# Fitting a nanobody to a LuxR-type helix-turn-helix domain

A proline near the start of a helix is the landmark of this binding site. Its ring offers a small nonpolar surface, with charged side chains just along the helix and loops close by. The target is an HTH LuxR-type domain-containing protein from Actinomycetes, and the binder is a 126-residue nanobody. All structures and outcomes here are model predictions, not experimental results.

Target sequence: MAESLSPREAEALSLVARGLTNAEIGRSLFIGETTVKTHLLRVFGKLGVSDRTAAVTTAMDRGLLNR

Starting nanobody: EVQLQASGGGLVQAGGSLRLSCAASGRTSRLSVMAWFRQAPGKEREFVTAIFWRSGSTSYTDSVKGRFTISRDNAKNTVYLEMNSLKPEDTAVYYCATGDRDSEYGLYDEKSYNYWGQGTQVTVSS

Modelled complex:
């Protein structure tokens, strides 16, 4: 599971971890808010979680993201 | 259209330190993830570490945790890899890489990255 997050999915999640909204993430990454939502839904499925907080916590527990 | 230039490799004794640099040029305004891979003689290229340009978050392969530190300098479009407590097993050509496309492959897979620097040789003697 951990190795199945793509670079773009992990990038989006890393910005969630910094407290950014989907709109802010979209502006930062030069993509639409809908595309951000799609990335995060894929993250939720891949990590087996149902919300943003659980996604960040799970990624950090598994060593996918630090800091 | 990003060009990456890796540098800083060399020969060092076990326990020593080196600092690698990866300078990006071209379309740097969209830099996202910057990763280091390495390839030892006779081995496949393997993921070492990555930094996410916008968030500063990092990821490390287990064998380098606590010894290697990745960092970035936004003003210089440059990523650094501080390598400490080097072991002979760290001997490899080190490559920096980035990507600008969606990928079905994971963060640790070299197929996820479409821009690559030329390698810099790191040799750790016992």
């Amino acid at each position: 599971m951990a190795e199945s997050l793509s670079p773009r999915e992990a990038e989006a999640l890393s910005l969630v971890a910094r407290g950014l909204t989907n709109a802010e993430i979209g502006r930062s990454l030069f993509i639409g808010e809908t595309t951000v939502k799609t990335h995060l839904l894929r993250v939720f499925g891949k990590l087996g979680v149902s919300d943003r907080t659980a996604a960040v916590t799970t990624a950090m527990d598994r060593g996918l993201l630090n800091r | 259209e990003v060009q990456l230039q890796a540098s800083g490799g060399g020969l060092v004794q076990a326990g020593g330190s080196l600092r690698l640099s990866c300078a990006a040029s071209g379309r740097t305004s969209r830099l996202s993830v910057m990763a280091w891979f390495r390839q030892a003689p006779g081995k496949e290229r393997e993921f070492v570490t990555a930094i996410f340009w916008r968030s500063g978050s990092t990821s490390y392969t287990d064998s380098v945790k606590g010894r290697f530190t990745i960092s970035r300098d936004n003003a210089k479009n440059t990523v650094y890899l501080e390598m400490n407590s080097l072991k002979p097993e760290d001997t490899a050509v080190y490559y920096c890489a980035t990507g600008d496309r969606d990928s079905e492959y994971g963060l640790y897979d070299e197929k996820s990255y479409n821009y690559w620097g030329q390698g810099t040789q790191v040799t750790v003697s016992s």

Numbering runs sequentially along each chain, not by an antibody scheme. At the start, the binder's CDR3 loop lies against that proline, target P7, and CDR1 touches target F30. CDR2 spans the helix carrying target A10, E11 and S14 and the tail around L64 to N66.

Each trial makes two mutations in the binder and is compared with the reference, the best design so far. The starting nanobody is the first reference.

## Trial 1: S29E and S55D

S29 in CDR1 only grazes target F30. S55 in CDR2 hydrogen-bonds to target S14, packs against S14 and L15, and bonds to R18 through its backbone.

In the S29E/S55D variant, predicted binding is far weaker than in the reference. No reliable pose emerges. A carboxylate may sit poorly beside L15, even with R18 nearby, but S29E could also be responsible. Both mutations are dropped.

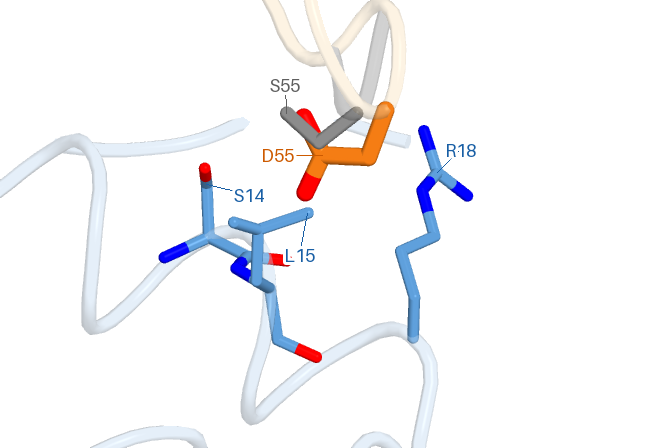
S55D laid onto the reference pose near target S14, L15 and R18, with the old side chain gray, the new one orange and target residues blue. Dashes in these pictures mark polar contacts in a single prediction; only those that persist from model to model count as bonds in the text.

## Trial 2: R54K and L107F

R54 in CDR2 hydrogen-bonds to the backbone of target S28. L107 in CDR3 rests on target P7 and makes a backbone-to-backbone hydrogen bond with L5.

Under R54K and L107F, predicted binding is better. K54 trades the S28 bond for packing against target L15 and L29. F107 keeps the backbone bond and covers L5, P7 and A10, while binder V33 also settles on P7. The broader nonpolar contact plausibly explains the gain, though either mutation could contribute. This variant becomes the reference.

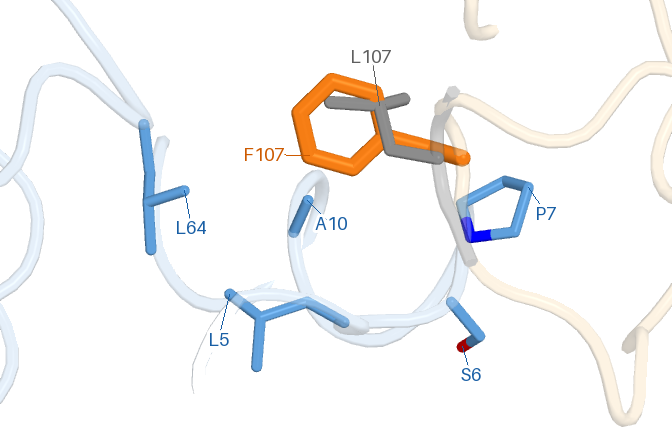
L107F beside target L5, S6, P7, A10 and L64.

## Trial 3: S32R and G106T

S32 in CDR1 lightly touches target E11, and G106 in CDR3 skims target S4 through P7.

S32R with G106T is expected to weaken the complex greatly. R32 forms a salt bridge with target E11, hydrogen-bonds to the L29 backbone and packs against R8, E11 and L29, but it brings its positive charge close to R8. T106 rests on target S4. Meanwhile, binder V33 loses P7 and F107 loses its packing on L5. Repulsion and disturbed packing may outweigh the new bonds. The reference stands.

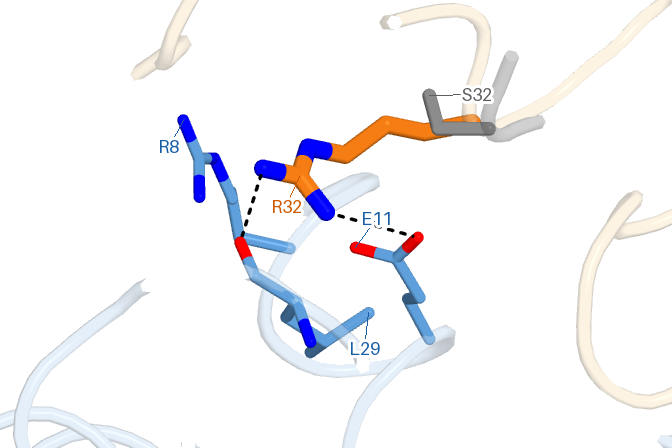
S32R among target R8, E11 and L29.

## Trial 4: Y105F and F107N

Y105 in CDR3 brushes target L5, S6 and P7. F107 covers L5, P7 and A10 and bonds to the L5 backbone.

Y105F with F107N appears to impair modelled binding severely, and the variant cannot be placed with confidence. A small polar amide is probably a poor substitute for a ring on this nonpolar patch, although losing the Y105 hydroxyl may matter too. Neither mutation is kept.

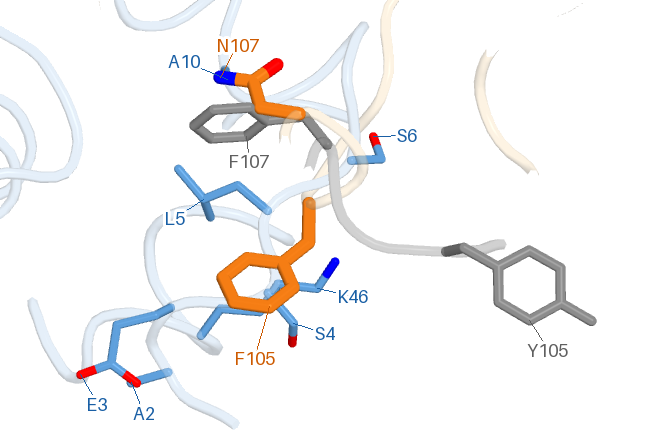
F107N and Y105F laid onto the reference pose near target S4, L5, S6 and A10.

## Trial 5: S32K and S57D

S32 sits at the edge of target E11, and S57 in CDR2 makes only glancing contact with target S14, N66 and R67.

Against the reference, S32K with S57D is predicted to be far weaker. There is no dependable pose to inspect. Lysine could meet repulsion from target R8, and aspartate could be costly to bury near L65, but both explanations are tentative. The pair is discarded.

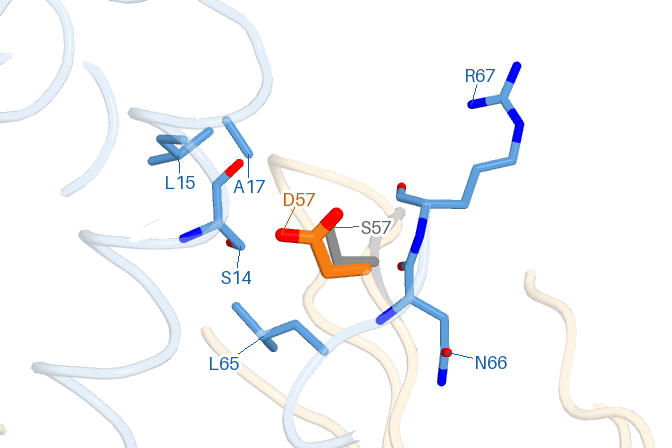
S57D laid onto the reference pose near target S14, A17, L65, N66 and R67.

## Trial 6: S32T and Y113R

S32 just reaches target E11, and Y113 in CDR3 just reaches target P7.

In the S32T/Y113R variant, computed binding is much weaker than in the reference, with no settled pose. Such light contacts do not explain so large a loss. Threonine's branch might crowd position 32, or Y113 might help support its own loop. The reference is retained.

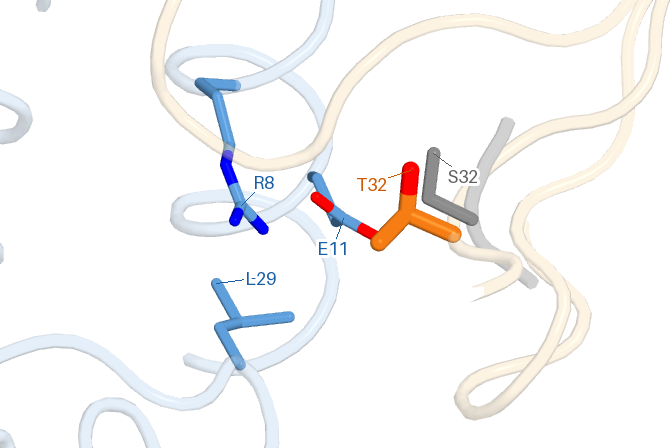
S32T laid onto the reference pose near target R8, E11 and L29.

## Trial 7: S29L and F52Y

S29 grazes target F30, while F52 in CDR2 packs against target A10, E11 and L65.

Under S29L and F52Y, predicted binding is far worse. No convincing pose is found. Tyrosine adds only a hydroxyl, but burying one without a hydrogen-bond partner can be expensive. That is a possibility here, as is a penalty from S29L. Both are left behind.

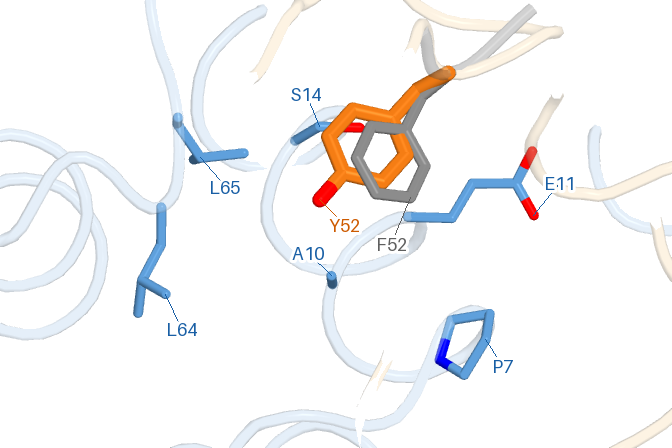
F52Y beside target P7, A10, E11, S14, L64 and L65.

## Trial 8: S57Y and F107L

S57 lies loosely beside target S14, N66 and R67. F107 packs against target L5, P7 and A10, and this mutation restores its original leucine.

S57Y with F107L is expected to weaken the complex substantially. The pose shifts, and Y57 rests on target S14 and L65. L107 touches only P7, without the backbone bond to L5. A loosened CDR3 grip is a plausible cause, though tyrosine may itself drive the shift. The reference is unchanged.

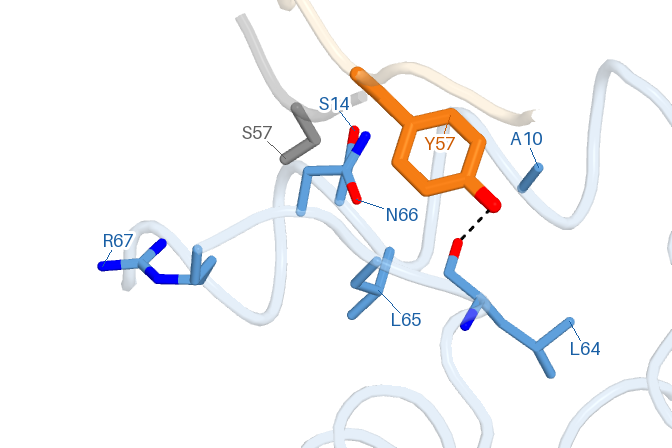
S57Y among target A10, S14, L64, L65, N66 and R67.

## Trial 9: D102G and F107I

D102 in CDR3 forms a salt bridge with target R8, and F107 lies across target L5, P7 and A10.

D102G with F107I appears to impair predicted binding heavily, leaving no trustworthy pose. Glycine removes a charge partner and makes the loop more flexible, while isoleucine lacks the ring's flat face. Either could account for the loss, and neither goes forward.

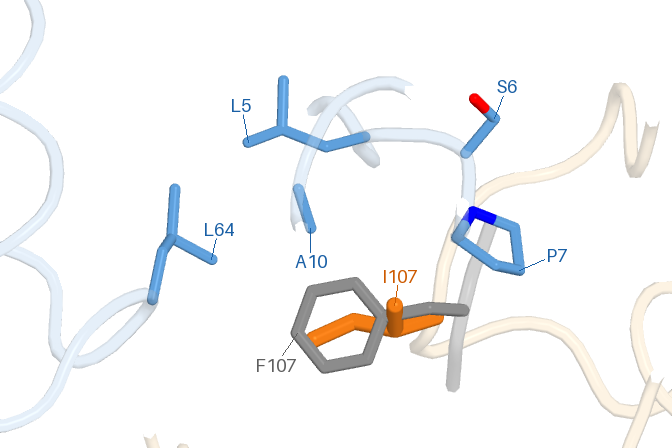
F107I beside target L5, S6, P7, A10 and L64.

## Trial 10: F52R and S59N

F52 sits against target A10, E11 and L65. S59 in CDR2 hydrogen-bonds to the backbone of target L64.

Compared with the reference, F52R with S59N is far weaker in the prediction. The binder finds no clear position. Although target E11 is close, arginine probably suits the nonpolar A10 and L65 poorly, and asparagine may not reproduce serine's short hydrogen bond. The pair is set aside.

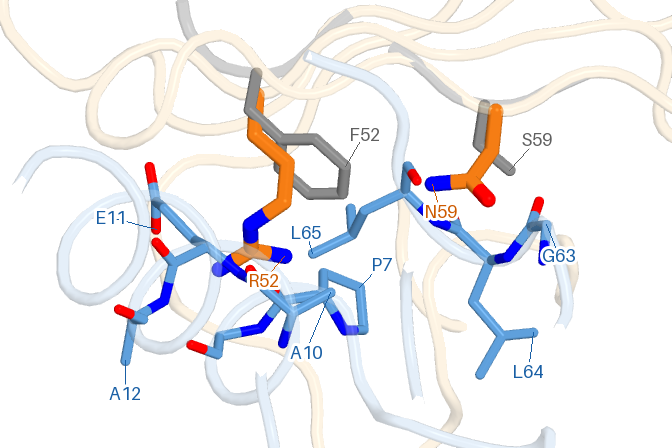
F52R and S59N laid onto the reference pose near target A10, E11, L64 and L65.

## Trial 11: S57F and Y108M

S57 has slight contact with target S14, N66 and R67, and Y108 in CDR3 brushes target G63 and L64.

In the S57F/Y108M variant, predicted binding is stronger than in the reference. F57 packs against target S14, A17, R18, M60, L65, N66 and R67, whereas M108 has no lasting target contact. The ring seems to fill a space between helices and tail that serine left open, though Y108M could help indirectly. Tyrosine at 57 came with F107L in trial 8, so that result cannot be pinned on its hydroxyl.

This variant becomes the reference. In it, binder S32 also hydrogen-bonds to target E11.

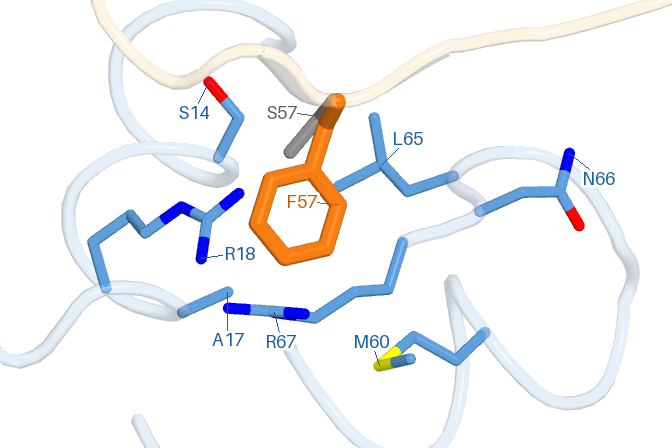
S57F among target S14, A17, R18, M60, L65, N66 and R67.

## Trial 12: S55Q and G106N

S55 hydrogen-bonds to target S14 and R18 and fits against L15. G106 passes lightly over target S4 through P7.

Under S55Q and G106N, computed binding is much worse, and the pose is unresolved. Both mutations enlarge a small residue lying near the target, so crowding at either position is a reasonable guess. The reference stays.

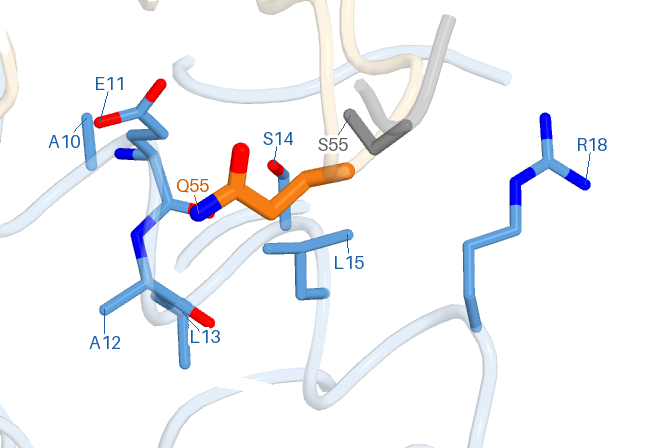
S55Q laid onto the reference pose near target E11, S14, L15 and R18.

## Trial 13: S32K and F107Y

S32 hydrogen-bonds to target E11, and F107 packs against target L5, P7 and A10.

S32K with F107Y is expected to weaken the complex sharply. No credible pose results. Lysine or arginine at 32 has accompanied a large loss each time, consistent with crowding or repulsion near target R8. The effect of the hydroxyl at 107 therefore remains uncertain. Neither mutation is adopted.

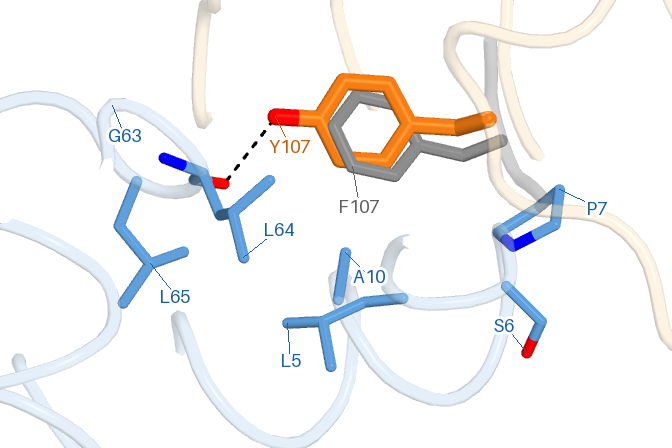
F107Y beside target L5, P7, A10, L64 and L65.

## Trial 14: G106L and Y113K

G106 runs alongside target S4 through P7, and Y113 faintly touches P7.

G106L with Y113K appears to impair modelled binding drastically, with no reliable placement. Leucine may be too bulky right beside binder F107 and its backbone bond to target L5. Losing the ring at 113 could also unsettle CDR3. Both are dropped.

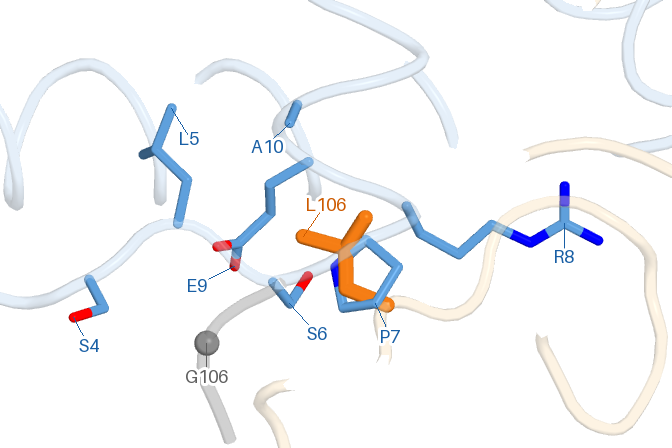
G106L laid onto the reference pose near target S4, L5, S6 and P7.

## Trial 15: S32A and G106S

S32 supplies a hydrogen bond to target E11, while G106 skims target S4 through P7.

Against the reference, S32A with G106S is predicted to be about equivalent. A32 only grazes E11, and S106 hydrogen-bonds to the backbone of target E3. Binder V33 and K54 lose their packing on target P7 and L15, respectively. Gains may offset losses, and the S32 hydrogen bond seems dispensable here. Small size probably matters more, since every larger replacement at either position came with a large loss. The reference is kept.

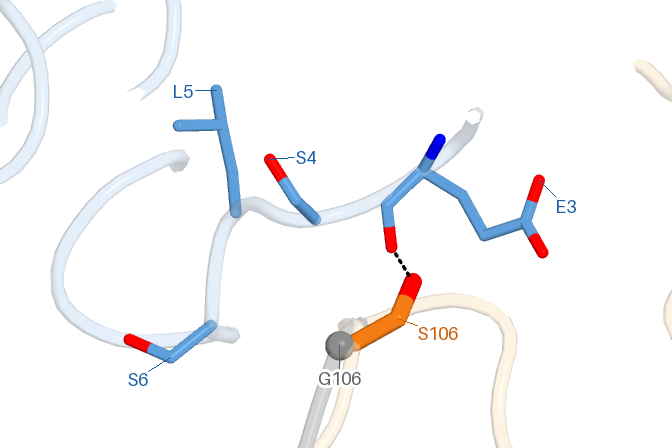
G106S beside target E3, S4, L5 and S6.

## Trial 16: F52W and T58I

F52 packs against target A10, E11 and L65. T58 in CDR2 makes several hydrogen bonds with target N66, including one between the backbones.

In the F52W/T58I variant, predicted binding is about as strong as in the reference. W52 keeps the packing and adds a hydrogen bond to the target P7 backbone, while I58 retains only the backbone-to-backbone bond. The V33 and K54 contacts are again lost. Position 52 seems to accept a larger ring whose polar group finds a partner, which tyrosine may have lacked. Neither mutation is carried forward.

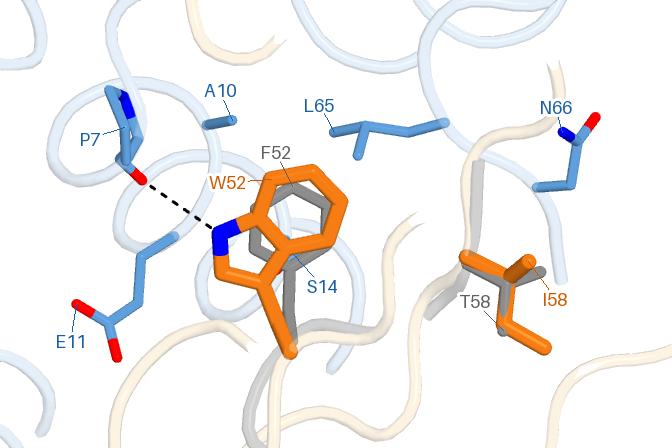
F52W and T58I beside target P7, A10, E11, S14, L65 and N66.

## Trial 17: S55R and Y113T

S55 nestles against target S14 and L15, with hydrogen bonds to S14 and R18. Y113 lies at the edge of target P7.

Under S55R and Y113T, predicted binding is far worse, and no firm pose emerges. Arginine may crowd the site and repel target R18. Acidic, neutral and basic replacements at 55 have all accompanied large losses, which suggests size as the common problem, though Y113T may contribute here. The reference holds.

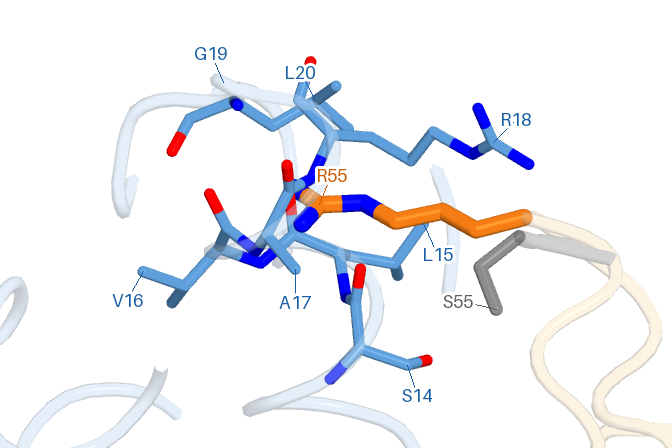
S55R laid onto the reference pose near target S14, L15, A17 and R18.

## The final design and what this target wants

The best design is the trial 11 variant, carrying R54K, S57F, L107F and Y108M. It is predicted to bind far better than the starting nanobody, with a confidently modelled interface.

Final nanobody: EVQLQASGGGLVQAGGSLRLSCAASGRTSRLSVMAWFRQAPGKEREFVTAIFWKSGFTSYTDSVKGRFTISRDNAKNTVYLEMNSLKPEDTAVYYCATGDRDSEYGFMDEKSYNYWGQGTQVTVSS

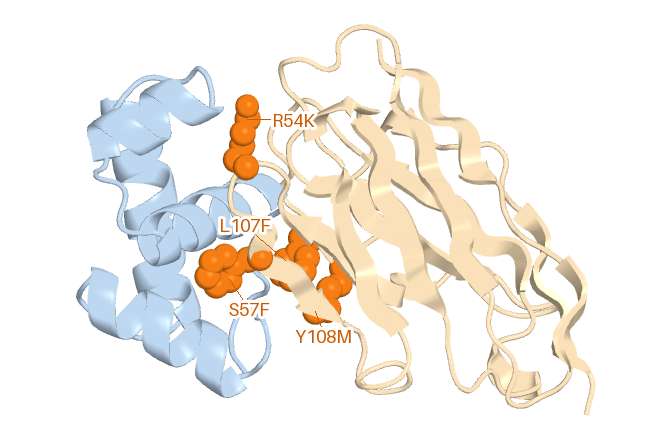
The whole final complex, with the target pale blue, the binder pale orange and side chains that differ from the start as orange spheres.

The predictions favor aromatic rings at three binder positions. Phenylalanine at 107 covers target L5, P7 and A10, and phenylalanine at 57 fills the space among S14, A17, R18, M60 and the tail. At 52, phenylalanine or tryptophan lies against A10, E11 and L65.

Around those rings, they favor hydrogen bonds from binder S55 to target S14 and R18, from S59 to the L64 backbone, and from the backbones of 58 and 107 to N66 and L5. Binder K54 adds packing on target L15, R30 on F30, and V33 and S112 on P7. Small residues suit the close approaches: serine at 55, serine or alanine at 32, and glycine or serine at 106.

The predictions argue against bulk at those three small positions, positive charge near target R8 or R18, and charged or hydroxyl-bearing replacements for the rings. Variants that replace binder S29 or Y113 also fare poorly, despite those residues' slight contacts. Because mutations came in pairs, each of these single-position preferences remains an inference.